# Mutations in a minibinder against a pentatricopeptide repeat protein

The target was a pentatricopeptide repeat-containing protein from Pentapetalae.

Target sequence: MVEHGCTIDVSIYGALITGFCQNERLEEAQGLVHHMKERGMSPSEDIYNSLLDCCCKLGVYAEAVRLVDVMVENGLLPLLESYKLLVCGLYIEGSNEKAKAVFHGVLSCGYNYDEVAWKVLIDGLLKRDLVDECSELLDIMEEKGCQPNPQTYSLLIEGLERT

Starting minibinder: SRLKFLRRLYPEVREYHREVRAYLRTGGKIPPEFPFPPEKAEEWARLFAEQLERLRELIKKQEERERRRRGQ

A model of the two together, with the target as the first chain:
């Protein structure tokens, strides 16, 4: 980018990686992440979330799952929108057990359970007509004692009303 | 299936409704087993009653749809 006297710091890496992710240039973004790590810099939460969003949009779900695992292991928080895209994508490709495993991880992140239900179950699964999958994930929430607030059930009923 | 999901939700909402109404009837002596704001107990009782009515309607409608599909 800059030819002489250039020092590539964390903010410059962030801007470049985010730009590549926004243009769906995953391999180039990954190359910069590798370069960043070789120079002793750790990617920020924002950088990881940009990569995760890019992977989900491109349908590279194996890499998306690995990014989520890395983020959680390092105490970083994957965005709920990315979790929605990943869970829905895994169900659509038929990877049901992986989708359920990712959702267990969502429930462990500290997100408000009503926000999880609205984003993943309603905005994600019901909008995509993945009704059985929605019921499965609600079962998981109830089994873990992570039940959504009764007001959220009104939103589930509304989502199921669509035919 | 949508019908199976609706039929799963109905008894849960019914139980929530029963618990809130018991709380109201006993003057707060028997709290629900789920978290709820006590100051909104009347509001939530009405919400659950509405949800039950809506679920009954949707279940009936979906049963008719599935009966028609099997008849084709």
């Amino acid at each position: 980018m800059v030819e002489h006297g250039c020092t590539i710091d964390v903010s410059i890496y962030g801007a470049l990686i985010t730009g590549f992710c926004q243009n769906e240039r995953l391999e180039e973004a990954q190359g910069l992440v590798h370069h960043m790590k070789e120079r002793g810099m750790s990617p920020s939460e924002d950088i990881y979330n940009s990569l995760l969003d890019c992977c989900c949009k491109l349908g590279v779900y194996a890499e998306a799952v690995r990014l989520v695992d890395v983020m959680v292991e390092n105490g970083l928080l994957p965005l709920l929108e990315s979790y929605k895209l990943l869970v829905c994508g895994l169900y659509i490709e038929g990877s049901n057990e992986k989708a359920k495993a990712v959702f267990h991880g969502v429930l462990s992140c500290g997100y408000n359970y009503d926000e999880v239900a609205w984003k993943v179950l309603i905005d994600g699964l019901l909008k995509r007509d993945l009704v059985d999958e929605c019921s499965e994930l609600l079962d998981i929430m109830e089994e873990k004692g992570c039940q959504p607030n009764p007001q959220t059930y009104s939103l589930l009923i509304e989502g199921l009303e669509r035919t | 299936s949508r019908l199976k999901f609706l039929r799963r939700l109905y008894p849960e909402v019914r139980e929530y409704h029963r618990e809130v109404r018991a709380y109201l009837r006993t003057g707060g002596k028997i709290p629900p087993e789920f978290p709820f704001p006590p100051e909104k107990a009347e509001e939530w009782a009405r919400l659950f009653a509405e949800q039950l009515e809506r679920l009954r309607e949707l279940i009936k409608k979906q049963e008719e749809r599935e009966r028609r599909r099997r008849g084709q």

All structures and binding effects described here, however plausible, were computed and not measured.

## The two binder helices

The first design carried glutamine in place of Leu6, aspartate in place of Glu12, lysine in place of Arg54 and glycine in place of Arg65. It was expected to be a much weaker binder than the starting sequence, which remained the reference. Leu6 had rested on target Leu160, Glu12 had hydrogen-bonded to target Tyr153, and Arg54 had paired with target Glu161, while Arg65 made little contact. No reliable pose emerged, and no single mutation could be blamed.

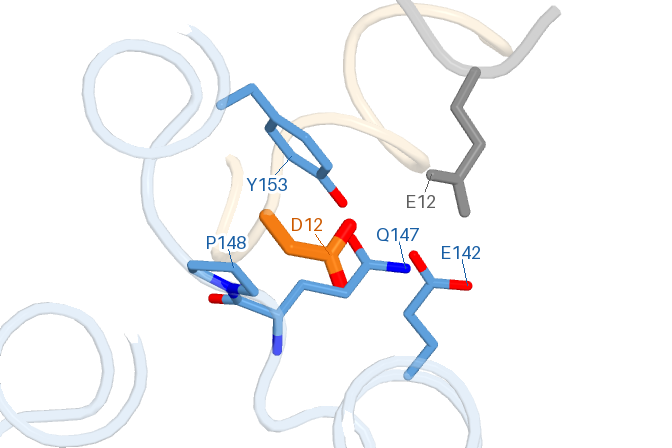
Aspartate in place of Glu12, overlaid on the reference near Glu142 and Tyr153, with the old side chain gray, the new one orange and target residues blue. Each close-up shows one of several predicted models, with close polar atoms joined by dashes; a bond that most other predictions lack is treated as absent in the text.

Arginine in place of Leu6, lysine in place of Arg8, methionine in place of Leu9 and histidine in place of Arg54 together came out far behind in the prediction. The binder could not be placed with confidence. The original leucines had covered target Leu160 and Tyr153, and the arginines had formed salt bridges with target Asp139, Glu142 and Glu161.

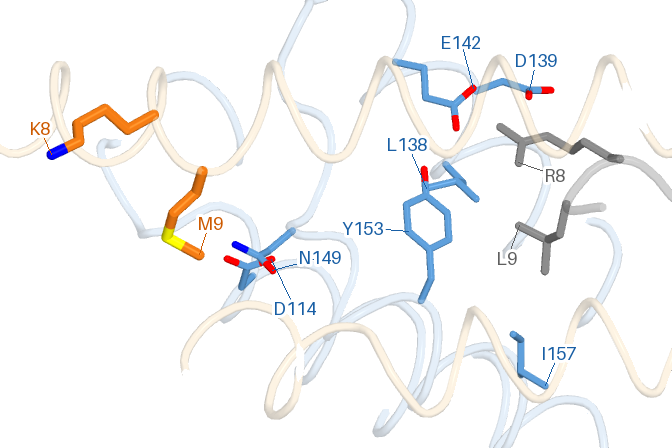
Methionine in place of Leu9 and lysine in place of Arg8, overlaid on the reference near target Asp139, Glu142 and Tyr153.

## Around target Leu160 and Glu161

Tyrosine in place of Arg2, early in the first helix, was predicted to diminish binding. The ring still touched target Leu160, but the salt bridge to Asp129 and hydrogen bonds to the backbone of Leu160 and Arg162 disappeared. Binder Leu6 also lost its contact with Leu160.

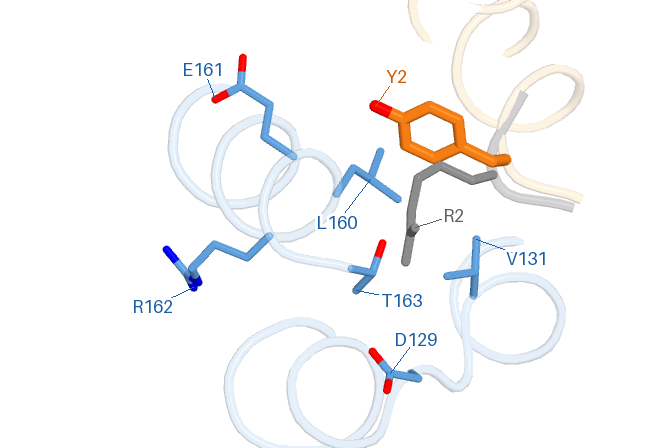
Tyrosine in place of Arg2, near target Asp129, Leu160 and Arg162.

A design with lysine in place of Phe5, proline in place of Glu12, tyrosine in place of Leu55 and alanine in place of Leu58 was predicted to be severely damaging, and gave no dependable pose. Phe5 had occupied a largely nonpolar target patch formed by Val131, Cys134, Ser135, Leu138 and Leu160. Burying a charge there, or putting proline within a helix, could each have been costly.

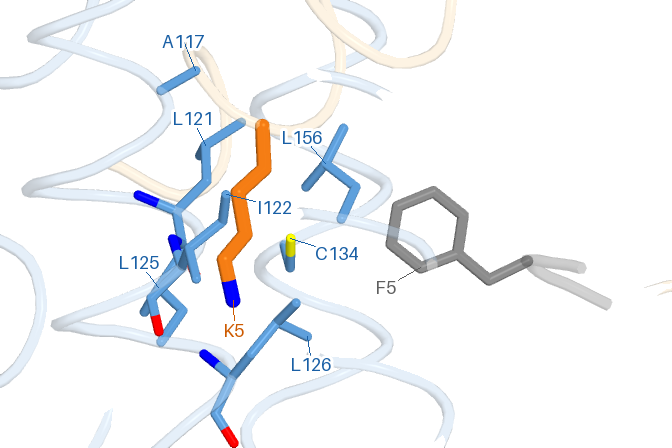
Lysine in place of Phe5, overlaid on the reference near target Leu126, Cys134 and Leu156.

Isoleucine in place of Leu6 was expected to enhance affinity, and this design became the reference. Both side chains lay against target Leu160, but binder Arg2 gained packing and a hydrogen bond with target Thr163, and Arg8 bonded to the backbone of target Ser135. The branched side chain may have adjusted how the helix sat.

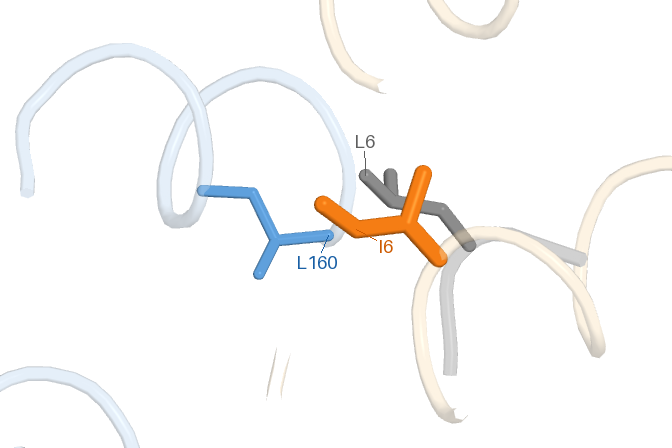
Isoleucine in place of Leu6, beside target Leu160.

In the second helix, tyrosine in place of Arg54 was predicted to reduce affinity sharply. Arginine had lain along target Ile157 while pairing with Glu161. With tyrosine no credible pose was found, perhaps because its large ring fitted this space poorly.

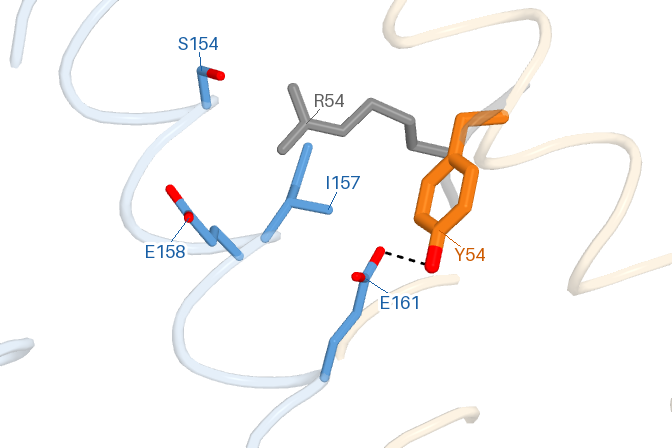
Tyrosine in place of Arg54, near target Ile157 and Glu161.

## From target Pro150 to the edges of the interface

Tryptophan in place of Phe48 was predicted to be tolerated, without displacing the reference. The larger ring kept the contact with target Pro150 and reached Asn149 and Tyr153, while binder Glu12 stopped packing against Tyr153. Extra surface thus brought no net gain.

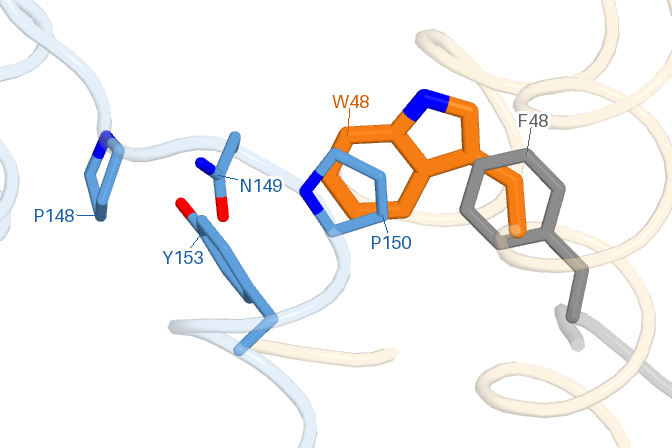
Tryptophan in place of Phe48, near target Asn149, Pro150 and Tyr153.

With histidine in place of Arg2, predicted binding was essentially unchanged, and the reference stood. Histidine gave up the hydrogen bond to the backbone of target Leu160, but preserved packing on Val131 and Thr163 and the bond to Thr163. Unlike tyrosine, it retained a polar link, which may explain the difference.

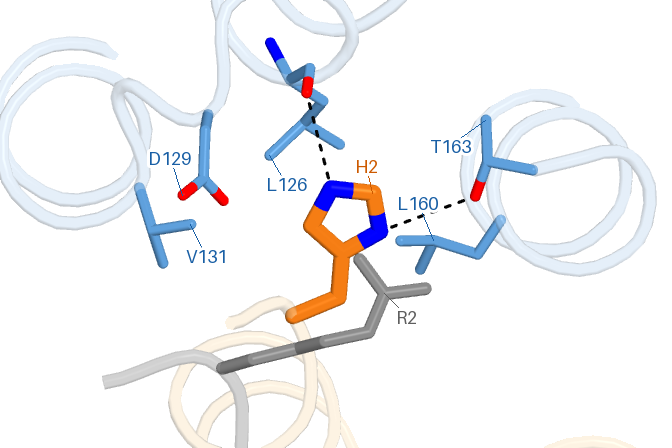
Histidine in place of Arg2, near target Val131, Leu160 and Thr163.

Serine in place of Thr26 came out level in the prediction and was not retained. Neither residue made lasting contact with the target from this part of the first helix.

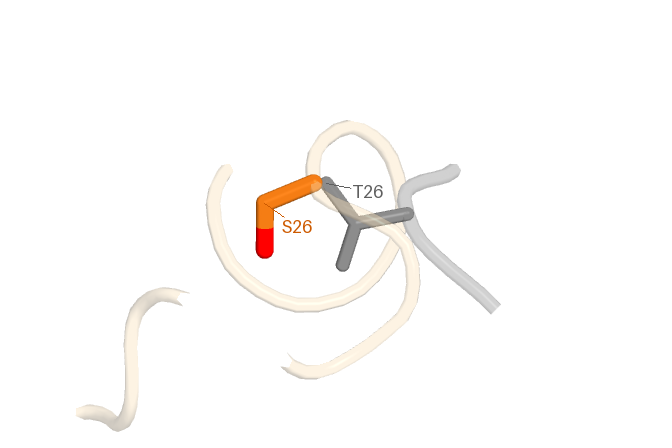
Serine in place of Thr26, with no target residue close enough to be drawn.

## Around target Tyr153 and Ile157

Phenylalanine in place of Glu12 was expected to make a far weaker binder. It removed a like-charge encounter with target Glu142 and packed there instead, but sacrificed the hydrogen bond and packing with Tyr153. Binder Ile6 and Arg8 also lost contacts with target Leu160, Ser135 and Leu138. Despite new contacts around target Pro150, the ring apparently unsettled the first helix.

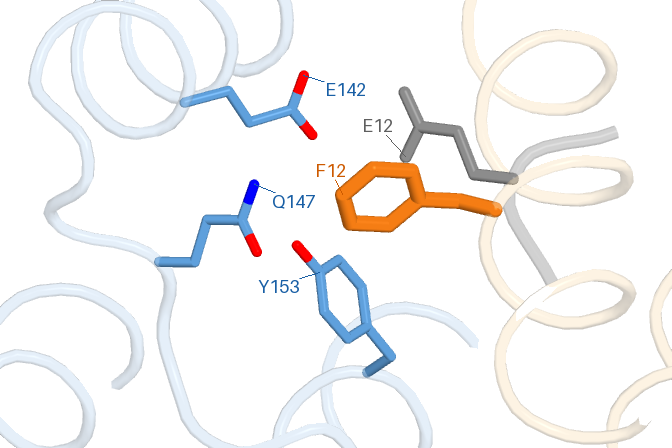
Phenylalanine in place of Glu12, near target Glu142, Gln147 and Tyr153.

Methionine in place of Phe5, tryptophan in place of Arg8, isoleucine in place of Glu12 and arginine in place of Val13 were jointly predicted to diminish binding greatly. The pose became uncertain. These mutations removed the ring from the nonpolar patch, the charge facing target Asp139 and Glu142, and two partners of target Tyr153, so their effects could not be separated.

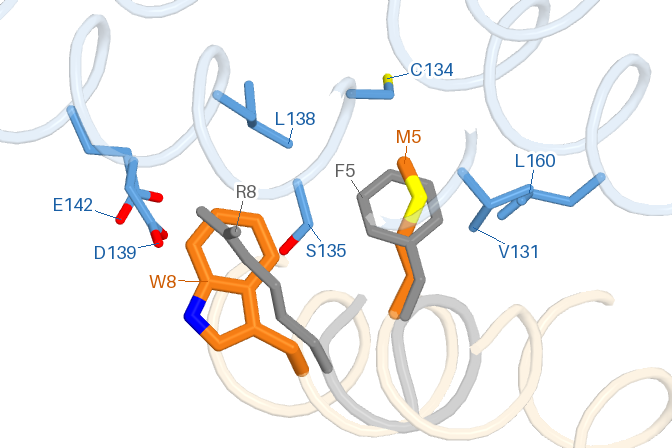
Methionine in place of Phe5 and tryptophan in place of Arg8, near target Val131, Leu138, Asp139 and Glu142.

Glutamine in place of Leu55 was enough to put a design far behind in the prediction, with no trustworthy pose. Leucine had packed against target Ile157, and a polar amide was probably a poor cover for that hydrocarbon surface.

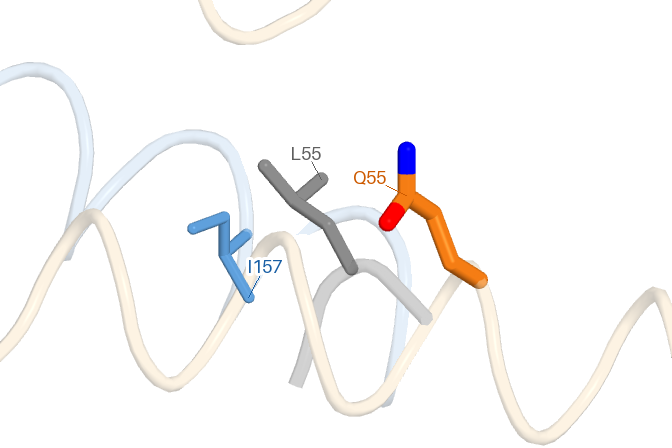
Glutamine in place of Leu55, overlaid on the reference beside target Ile157.

Serine in place of Arg54 was expected to reduce affinity. It hydrogen-bonded to target Glu161, but offered neither the salt bridge nor the packing on Ile157. A polar contact alone seemed insufficient here.

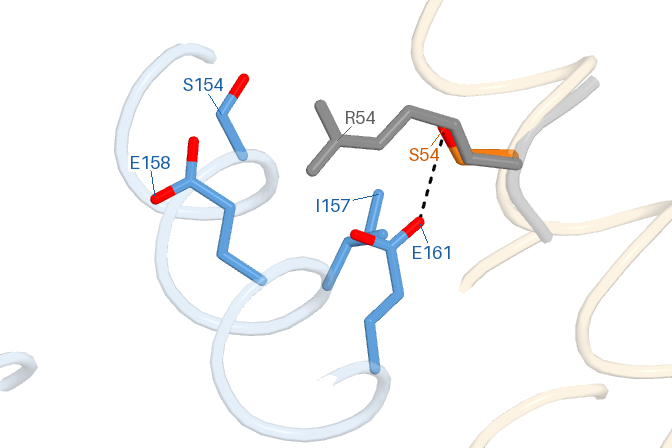
Serine in place of Arg54, near target Ile157 and Glu161.

Asparagine in place of Gln51 was predicted to be advantageous and gave the new reference. The shorter amide kept the hydrogen bonds to target Ser154 and the Pro150 backbone, and still touched Ile157, though no longer Tyr153. Elsewhere, binder Tyr16 gained packing on target Gln147, while Glu12 lost packing on Tyr153 and approached the like-charged Asp139. These contacts did not clearly explain the gain.

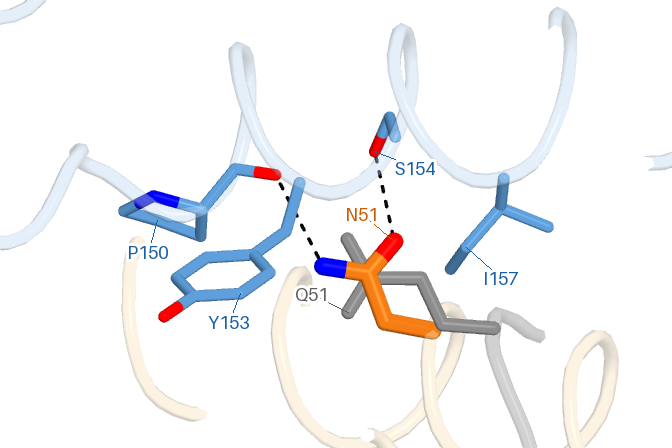
Asparagine in place of Gln51, near target Pro150, Ser154 and Ile157.

## The polar contacts along both helices

Glycine in place of Ser1, leucine in place of Ile6, lysine in place of Tyr16 and glutamate in place of Arg56 were together predicted to boost binding, and all four entered the reference. Gly1 formed a backbone hydrogen bond with target Asp132, which serine had only grazed. Lys16 hydrogen-bonded to target Gln147 and Tyr153, where tyrosine had merely packed. The restored Leu6 stayed on target Leu160, and position 56 remained out of steady contact. The new bonds may have outweighed those lost between Arg8 and target Ser135, but no mutation was isolated.

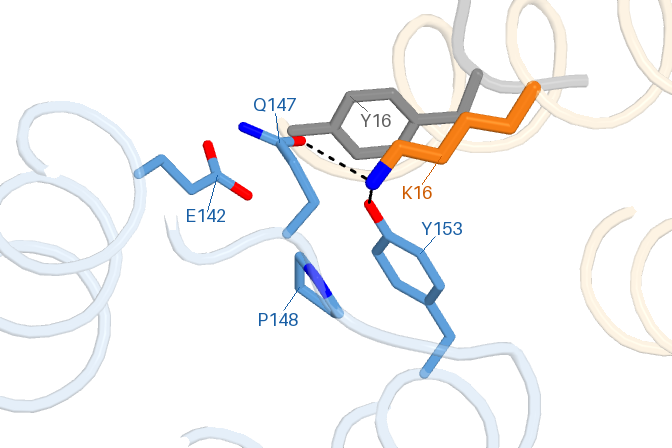
Lysine in place of Tyr16, near target Gln147 and Tyr153.

A design with histidine in place of Arg2, tyrosine in place of Phe5, glutamate in place of Lys16 and tyrosine in place of Leu55 was expected to bind much more weakly, and lacked a convincing pose. Histidine alone had been tolerated in an earlier reference. Suspicion therefore fell on the hydroxyls introduced at two nonpolar contacts and the charge reversal near target Glu142.

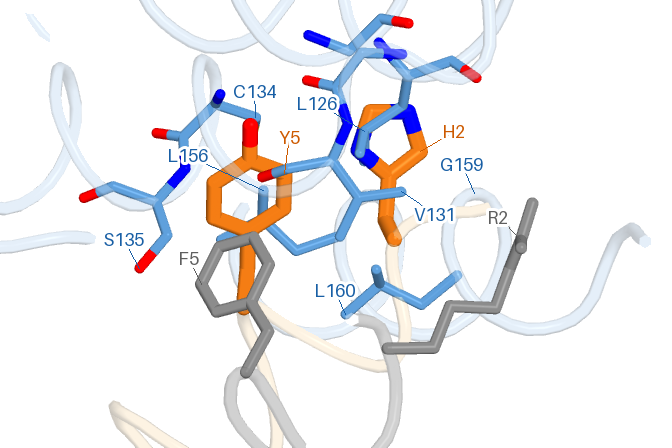
Histidine in place of Arg2 and tyrosine in place of Phe5, overlaid on the reference near target Val131, Cys134 and Leu160.

Histidine in place of Arg54 left predicted affinity about the same, and the reference was kept. It exchanged the salt bridge with target Glu161 for a hydrogen bond while still packing on Ile157. Set beside serine and tyrosine, this suggested that making both contacts mattered more than charge.

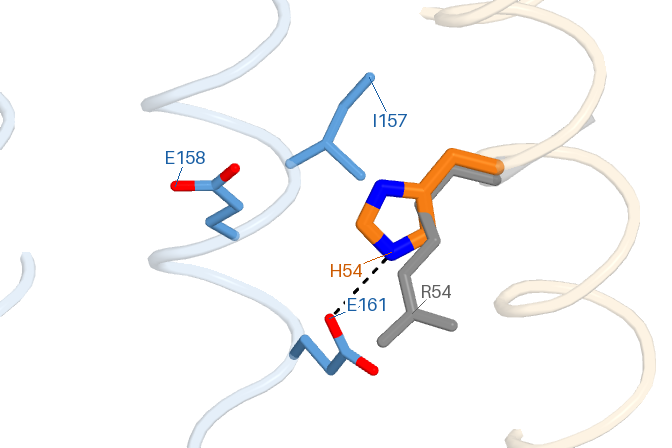
Histidine in place of Arg54, near target Ile157 and Glu161.

## The interface as a whole

The best design carried Gly1, Lys16, Asn51 and Glu56, with position 6 back to leucine. It had a confidently modelled interface and was expected to be a much stronger binder than the start.

Final sequence: GRLKFLRRLYPEVREKHREVRAYLRTGGKIPPEFPFPPEKAEEWARLFAENLERLEELIKKQEERERRRRGQ

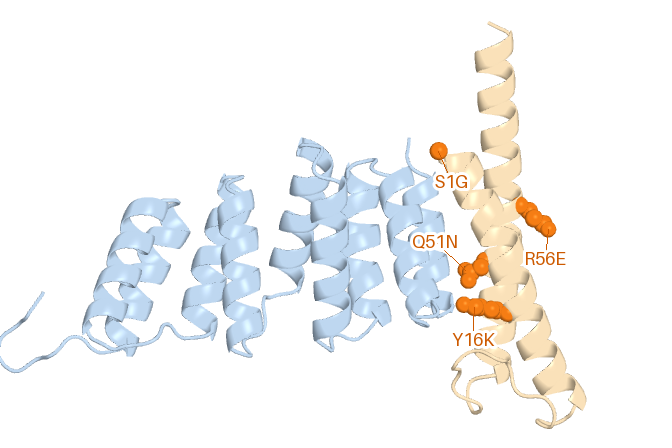
The final complex, with the target pale blue, the binder pale orange and side chains differing from the start as orange spheres.

The predictions favored nonpolar binder residues over the target's hydrophobic surface: leucine or isoleucine at 6 against Leu160, leucine at 55 against Ile157, and phenylalanine or tryptophan at 48 over Pro150. Phe5 and Arg8 made extensive contacts around target Leu138, though both were changed only in combinations.

Among polar positions, the predictions favored arginine or histidine at 2 and 54, glutamate at 12 despite the nearby acid, and asparagine at 51. Lysine at 16, bonding to target Gln147 and Tyr153, was supported only as part of a group. They argued against tyrosine at 2 or 54, serine at 54, phenylalanine at 12 and glutamine at 55.